Mutations in a nanobody designed against a Caldithrix heavy metal sensor

The target was the periplasmic heavy metal sensor from Caldithrix sp.

Target sequence: MRISNSVLKHTGLCCTIILFTLVGTILGQPRRRTLPDSSEIGVMVDTLAANLTLSDSVKSKVNRVYFASFTELKKELGGNRDDFRAMRNIRREITEKREKDTMALLNDKQKKAFTKIIEKRHNQMRERMKERRRQF

Starting nanobody (numbered sequentially, not by an antibody scheme): QVQLQESGGGLVQAGGSLRLSCAASGSDISFSILGWYRQAPGKQRELVAAINIIDDAIYANSVKGRFTISRDNAANTVYLQMNSLKPEDTAVYYCNVKENFGFFVTGSYWGQGTQVTVSS

The predicted pose of the binder on its target:
Amino acid sequence: MRISNSVLKHTGLCCTIILFTLVGTILGQPRRRTLPDSSEIGVMVDTLAANLTLSDSVKSKVNRVYFASFTELKKELGGNRDDFRAMRNIRREITEKREKDTMALLNDKQKKAFTKIIEKRHNQMRERMKERRRQF
Amino acid sequence: QVQLQESGGGLVQAGGSLRLSCAASGSDISFSILGWYRQAPGKQRELVAAINIIDDAIYANSVKGRFTISRDNAANTVYLQMNSLKPEDTAVYYCNVKENFGFFVTGSYWGQGTQVTVSS
Repeated sequence: MRISNSVLKHTGLCCTIILFTLVGTILGQPRRRTLPDSSEIGVMVDTLAANLTLSDSVKSKVNRVYFASFTELKKELGGNRDDFRAMRNIRREITEKREKDTMALLNDKQKKAFTKIIEKRHNQMRERMKERRRQF
Repeated sequence: QVQLQESGGGLVQAGGSLRLSCAASGSDISFSILGWYRQAPGKQRELVAAINIIDDAIYANSVKGRFTISRDNAANTVYLQMNSLKPEDTAVYYCNVKENFGFFVTGSYWGQGTQVTVSS
């Protein structure tokens, strides 16, 4: 016999409380070139939902976008070992599509914040590459 | 280095008000989830209020309607306005900043705390 959770009616605020208390810290893992596993993708979506106050419906749709996107990326990179320029282009195209499809699910306030998150991440990855060059 | 300095605590009569401030340096709080927590003697630290990067706020049930979290990104400061204070609000209040790297929290930083004491 299953116990249903359908009685947990949430305002957006109640869902946000759960997400804030459940959002974990991913520490000690440097940004690697390897693709995230299923657990890491789930944490990415949970973190985004907390940052942007995604409703359960929107969060579910973003989750599907992210899993589909990384599944496609794993498939494409596994097949294109000999053409590094093509692989870079494929990664960029799949990443841009994921970002576009995610953006389409957001309201205007969330879109503005999501754009800033993407820009900050790109800047941070660029600074990490500079730091690695200094070490070598 | 992310550094947090709380201020604004003190002794206040029940029914009174206080405004806590947490000035941050070493991180741009506009990209952070910000929180206020409190710890009474002999109790675990508990969430009081949090605010995300689009300024949506959550509150513990015990403080809803009495406390308001806010941020000033230009001053790099988070606030807690505490009204209608009760003796059970007596605690050390801590500010928390969760710094992000893209979609991952890269650090969680705490201030040293500020004492709030509410007398009967």

All structures and binding effects described here were predicted by computation, and none was measured experimentally.

1. F31->L, in the binder's CDR1, was predicted to be helpful and became the baseline. Leucine lay against target K116 and K120, as phenylalanine had, while the pose shifted and binder I33 lost contact with target A50. An aliphatic residue may suit the hydrocarbon stems of these lysines, although the contacts did not explain the gain.

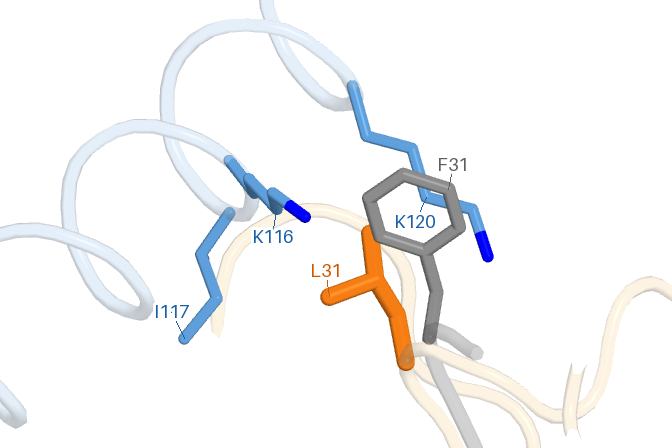
F31->L beside target K116, I117 and K120, with the old side chain gray, the new one orange and target residues blue. Here and below, any dashes link polar atoms that lie close in one sampled model; a bond that most other predictions lack is treated as absent in the text.

2. In CDR3, N100->D was predicted to be harmful and was dropped. Asparagine had only grazed target T47, N51 and K120, whereas aspartate rested on T47 and hydrogen-bonded to N51. However, the binder moved, separating its F103 from target L48 and its F104 from target M44. The lost hydrophobic packing may have outweighed the new polar contact.

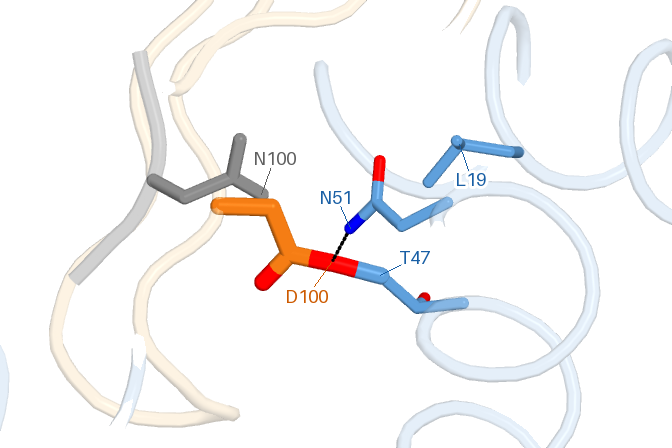
N100->D with target L19, T47 and N51.

3. N100->D + F104->G was predicted to be helpful, and both mutations were kept. In a shifted pose, binder D100 met target T47 and formed a salt bridge and a backbone hydrogen bond with target R121. Glycine gave up the phenylalanine's packing against target V43 and M44, and binder F103 lost its hold on target M44 and L48. Binder I33 regained target A50, and binder I53 made a main-chain hydrogen bond with target N51. Since aspartate alone had been unfavorable, removing the ring at 104 made the difference, perhaps by letting the loop bring the carboxylate to the arginine.

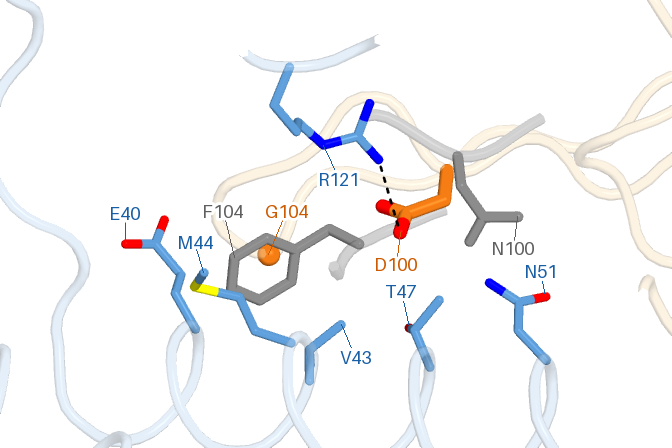
N100->D + F104->G near target V43, M44, T47 and R121, with the old binder superposed on the new pose.

4. The prediction for I54->R + F103->Y was strongly harmful. No reliable binding arrangement emerged, so new contacts could not be assigned. In the baseline, binder I54 had nestled against target L52 and K109, while binder F103 had made only glancing contacts. Placing arginine beside a lysine and a leucine was a plausible cause, but neither mutation was tested alone.

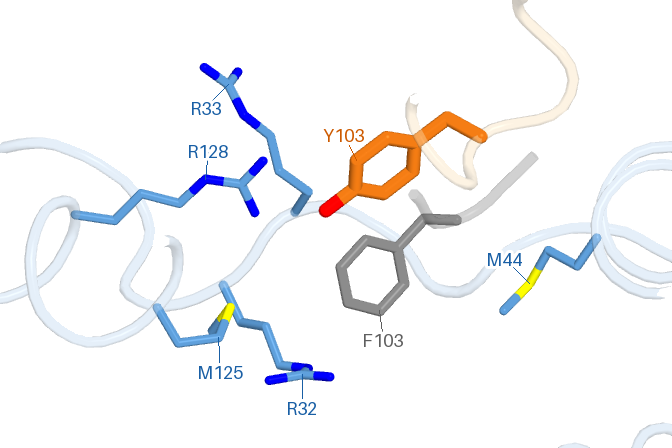
F103->Y near target R32, M44, M125 and R128, with the variant superposed on the earlier pose.

5. D56->S, in CDR2, was predicted to be very harmful. Aspartate had both packed against target T53 and hydrogen-bonded to it, but serine scarcely reached it. As the pose shifted, binder I53 lost its main-chain bond to target N51, and binder D100 its salt bridge to target R121. A polar group with enough reach at 56 therefore appeared to steady the wider interface.

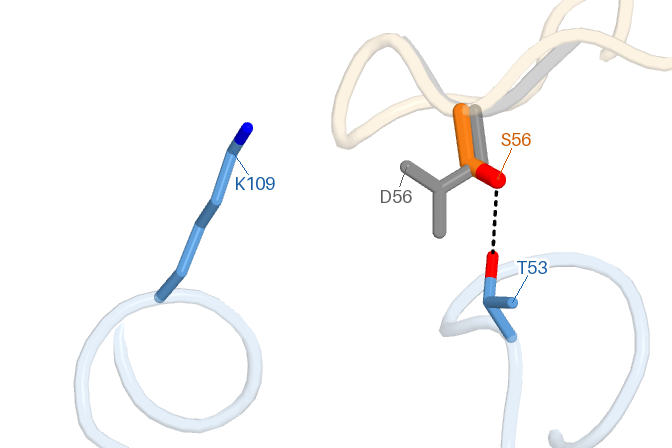
D56->S with target T53 and K109.

6. Combining I54->P + E99->Q was predicted to be harmful. Binder I54 had made a backbone hydrogen bond to target K109, and binder E99 a salt bridge to target K120. The variant docked differently, with proline against target E127, R128 and E131 and glutamine just brushing target R33 and E40. Proline lacks an amide hydrogen and glutamine lacks a charge, so either could have undermined the earlier arrangement.

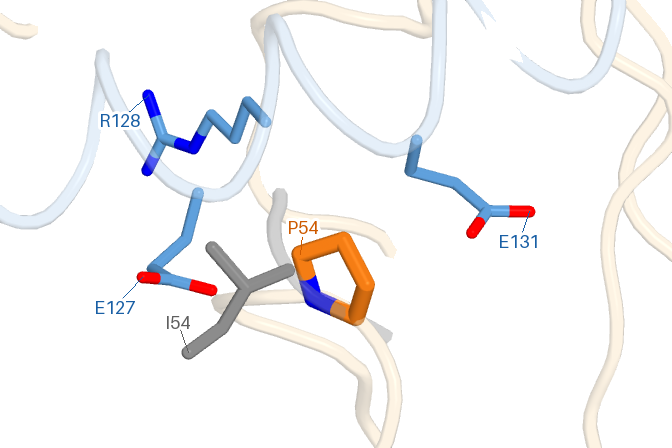
I54->P with target E127, R128 and E131, the old binder overlaid on the new pose.

7. D56->T + G102->T + G104->L was predicted to be severely harmful. The binder could not be placed with confidence. Its D56 had bonded to target T53, while its two glycines had only skimmed the surface. Threonine at 56 may have fallen short, as serine did, or side chains at 102 and 104 may have restricted the shape of CDR3.

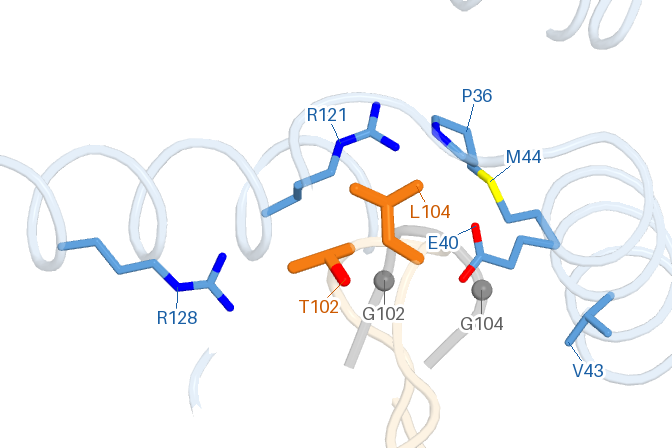
G102->T + G104->L among target P36, E40, V43, M44, R121 and R128.

8. A harmful effect was predicted for G102->D. Glycine had hardly contacted target R121, whereas aspartate formed salt bridges with both R121 and R128. These added contacts did not account for the result. Exposed ion pairs often contribute little, and glycine's backbone freedom may have been worth more.

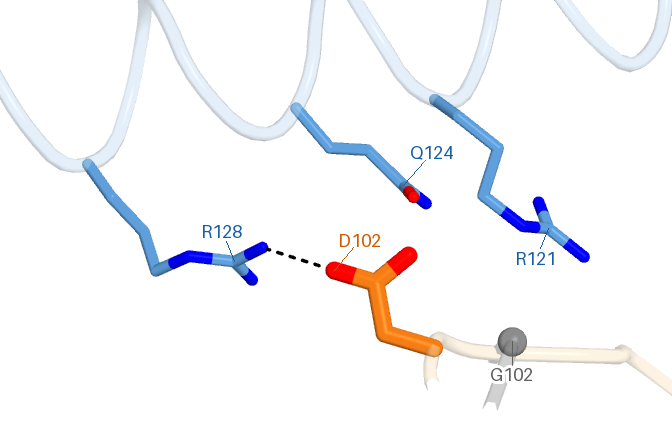
G102->D with target R121, Q124 and R128.

9. G102->E + T106->Q was predicted to be harmful. Like the residues they replaced, both made marginal contacts, glutamate with target M125 and glutamine with target T47. Binder D100 exchanged its salt bridge to target R121 for a hydrogen bond to target N51. That exchange, which recalled variant 2, may have been the cost, though it could not be traced to one mutation.

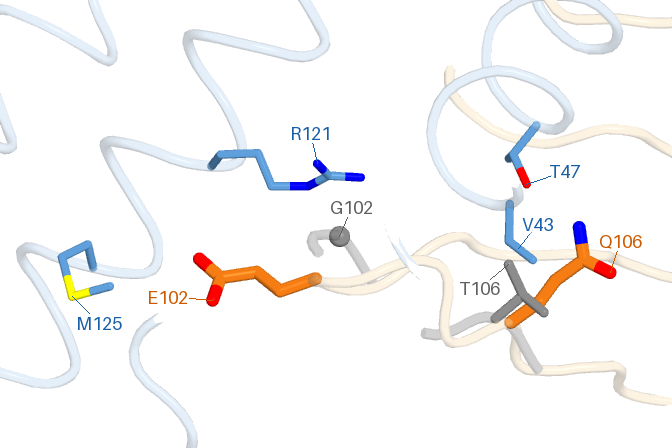
G102->E + T106->Q with target V43, T47, R121 and M125.

10. For N52->G, the predicted effect was very harmful. Binder N52 had hydrogen-bonded to the backbone of target A50 and N51, leaned on N51 and made a further hydrogen bond to target T53. Glycine kept none of this and lay loosely near target T47 in a different pose. The asparagine amide, able both to donate and to accept hydrogen bonds, probably held CDR2 in register.

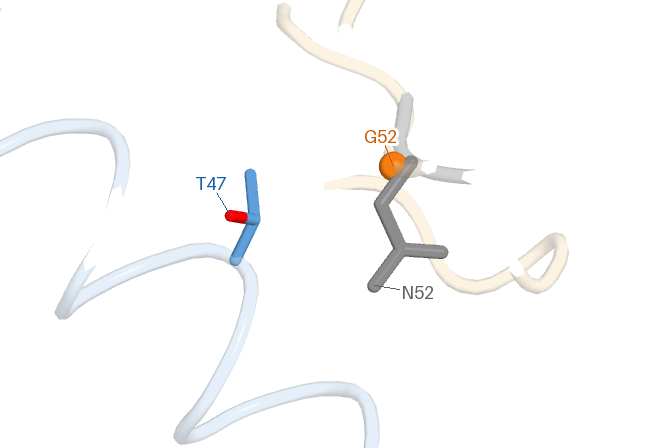
N52->G near target T47, with the old binder superposed on the new pose.

11. F101->L + T106->I + S108->D was predicted to be helpful, and all three entered the baseline. Isoleucine packed against target V43 and T47, which threonine had only grazed. Binder residue 101 stayed at the fringe of target R121 and Q124, and residue 108 had no persistent target contact before or after. Better nonpolar coverage of the helix by binder I106 was the most visible explanation, but its contribution was not isolated.

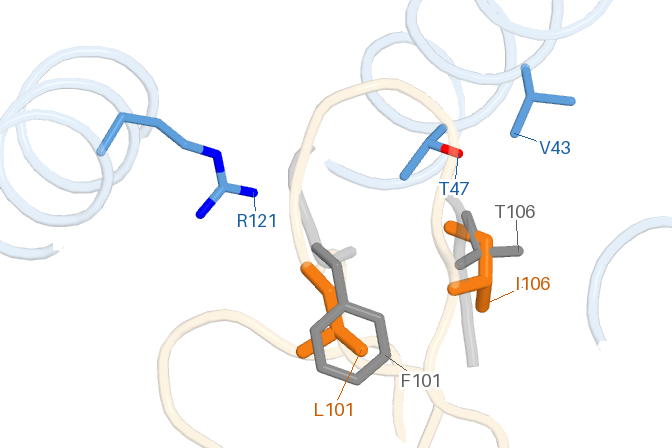
F101->L + T106->I with target V43, T47 and R121, the old binder overlaid on the new pose.

12. I33->L + N52->G + D100->S was predicted to be strongly harmful. No dependable pose was found. The mutations altered the residue lying on target A50 and N51, removed the CDR2 amide and eliminated the charge paired with target R121. Given variant 10, glycine at 52 might have been sufficient to cause this.

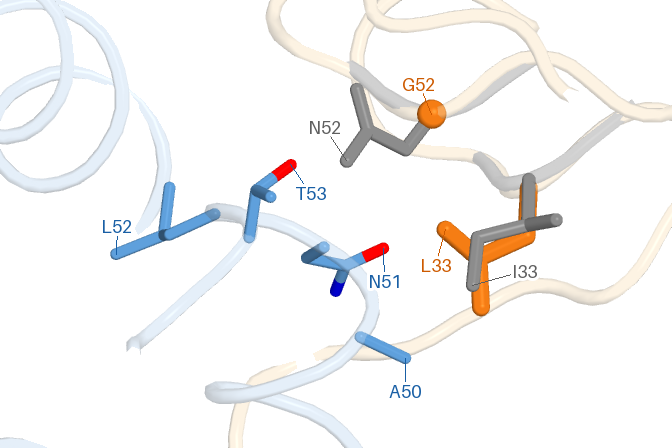
I33->L + N52->G beside target A50, N51, L52 and T53, with the variant superposed on the earlier pose.

13. Together, I33->M + K98->I + D100->G were predicted to be very harmful. Methionine preserved the contacts with target A50 and N51, and binder residue 98 remained unengaged, but glycine lost the aspartate's interactions with target T47 and R121. In the shifted pose, binder L101 reached target N51 and binder F103 reached target R121, while binder I106 left target T47. Loss of the salt bridge was a likely, though unproven, contributor.

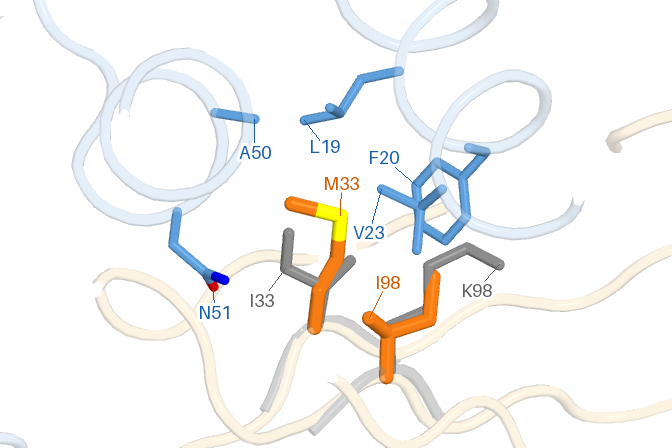
I33->M + K98->I near target F20, V23, A50 and N51, with the old binder superposed on the new pose.

14. D56->N was predicted to be harmless, leaving the design about level with the baseline, which retained aspartate. Despite a shift in pose and less packing, asparagine maintained the hydrogen bond to target T53. Set beside the serine result, this suggested that reach and hydrogen bonding mattered more here than negative charge.

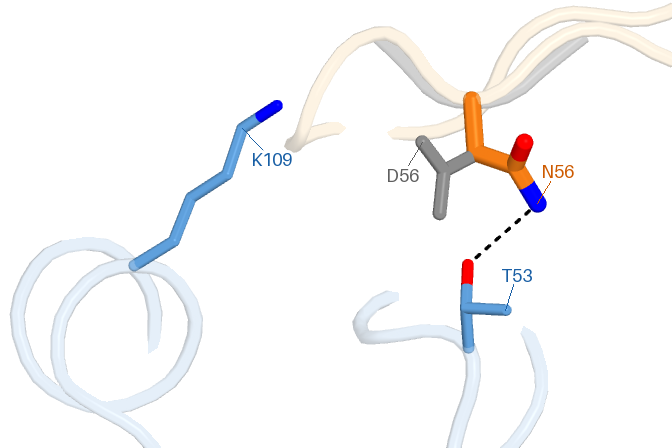
D56->N with target T53 and K109.

15. The D100->W mutation was predicted to be harmful. Tryptophan spread across target M44, T47, L48, I117 and R121 but gave up the salt bridge and backbone hydrogen bond to R121. Binder K98 and F103 gained contacts with target F20 and M44, respectively, while binder I106 lost target T47. Broader hydrophobic contact apparently did not compensate for the polar interactions.

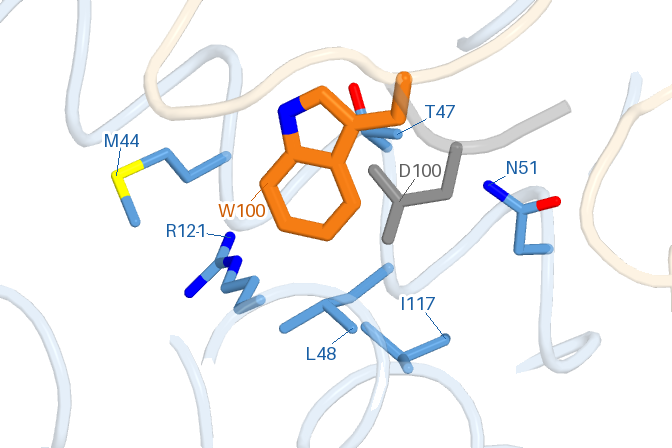
D100->W among target M44, T47, L48, I117 and R121.

16. Predictions classed I54->Y + D108->Y as harmful. Binder Y54 kept the isoleucine's packing partners, target L52 and K109, added A113 and hydrogen-bonded to the K109 backbone. Binder Y108 merely brushed target V43. The pose moved, giving CDR1 hydrogen bonds to target K120 and N51 but pulling binder I53 off target L52, A113 and I117. The larger ring at 54 may have displaced its neighbor, although the two mutations were not separated.

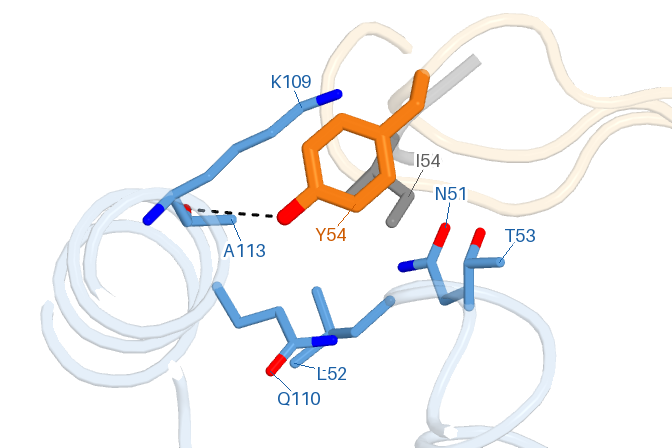
I54->Y with target L52, K109, Q110 and A113.

17. I33->K + I53->F was predicted to be harmful. Lysine largely lost the isoleucine's packing against target A50 and N51 as the pose shifted. Phenylalanine still contacted target N51, L52 and I117, with a main-chain hydrogen bond to N51, but no longer met A113. Either a charge at 33 or a bulky ring at 53 may have fitted less well than isoleucine.

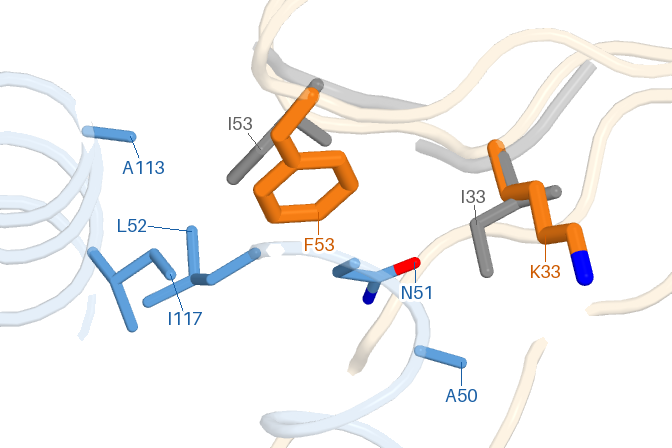
I33->K + I53->F with target A50, N51, L52, A113 and I117.

The best design overall was variant 11, which carried F31->L + N100->D + F101->L + F104->G + T106->I + S108->D. It was predicted to be far better than the starting nanobody, and its interface was modelled with confidence.

Final sequence: QVQLQESGGGLVQAGGSLRLSCAASGSDISLSILGWYRQAPGKQRELVAAINIIDDAIYANSVKGRFTISRDNAANTVYLQMNSLKPEDTAVYYCNVKEDLGFGVIGDYWGQGTQVTVSS

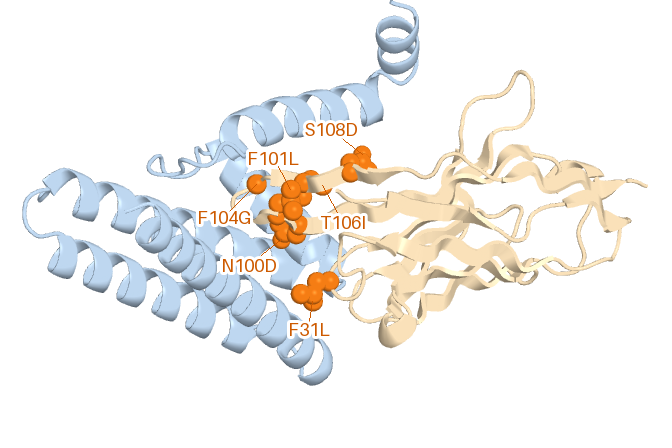
The final complex, with the target pale blue, the binder pale orange and side chains that differ from the start as orange spheres.

The predictions favored a binder anchored on target residues A50 to T53. Binder N52 supplied a network of hydrogen bonds there, and position 56 needed a polar side chain able to reach target T53, either aspartate or asparagine. Aliphatic binder residues surrounded this anchor: I33 on target A50 and N51, I53 on target L52, A113 and I117, I54 on target L52 and K109, and L31 on target K116 and K120.

In CDR3, the preferred pattern was acidic residues at 99 and 100, paired with target K120 and R121, together with glycines at 102 and 104. Aspartate at 100 was favorable only alongside glycine at 104. Binder F103 on target P36 and binder I106 on target V43 and T47 completed the nonpolar contacts. The predictions argued against shortening binder residues 52 or 56, replacing the paired aspartate at 100 or adding an acid at 102, and, less certainly, against charged or aromatic replacements for the isoleucines at 33, 53 and 54. Extra contacts generally did not pay when they came at the expense of these interactions.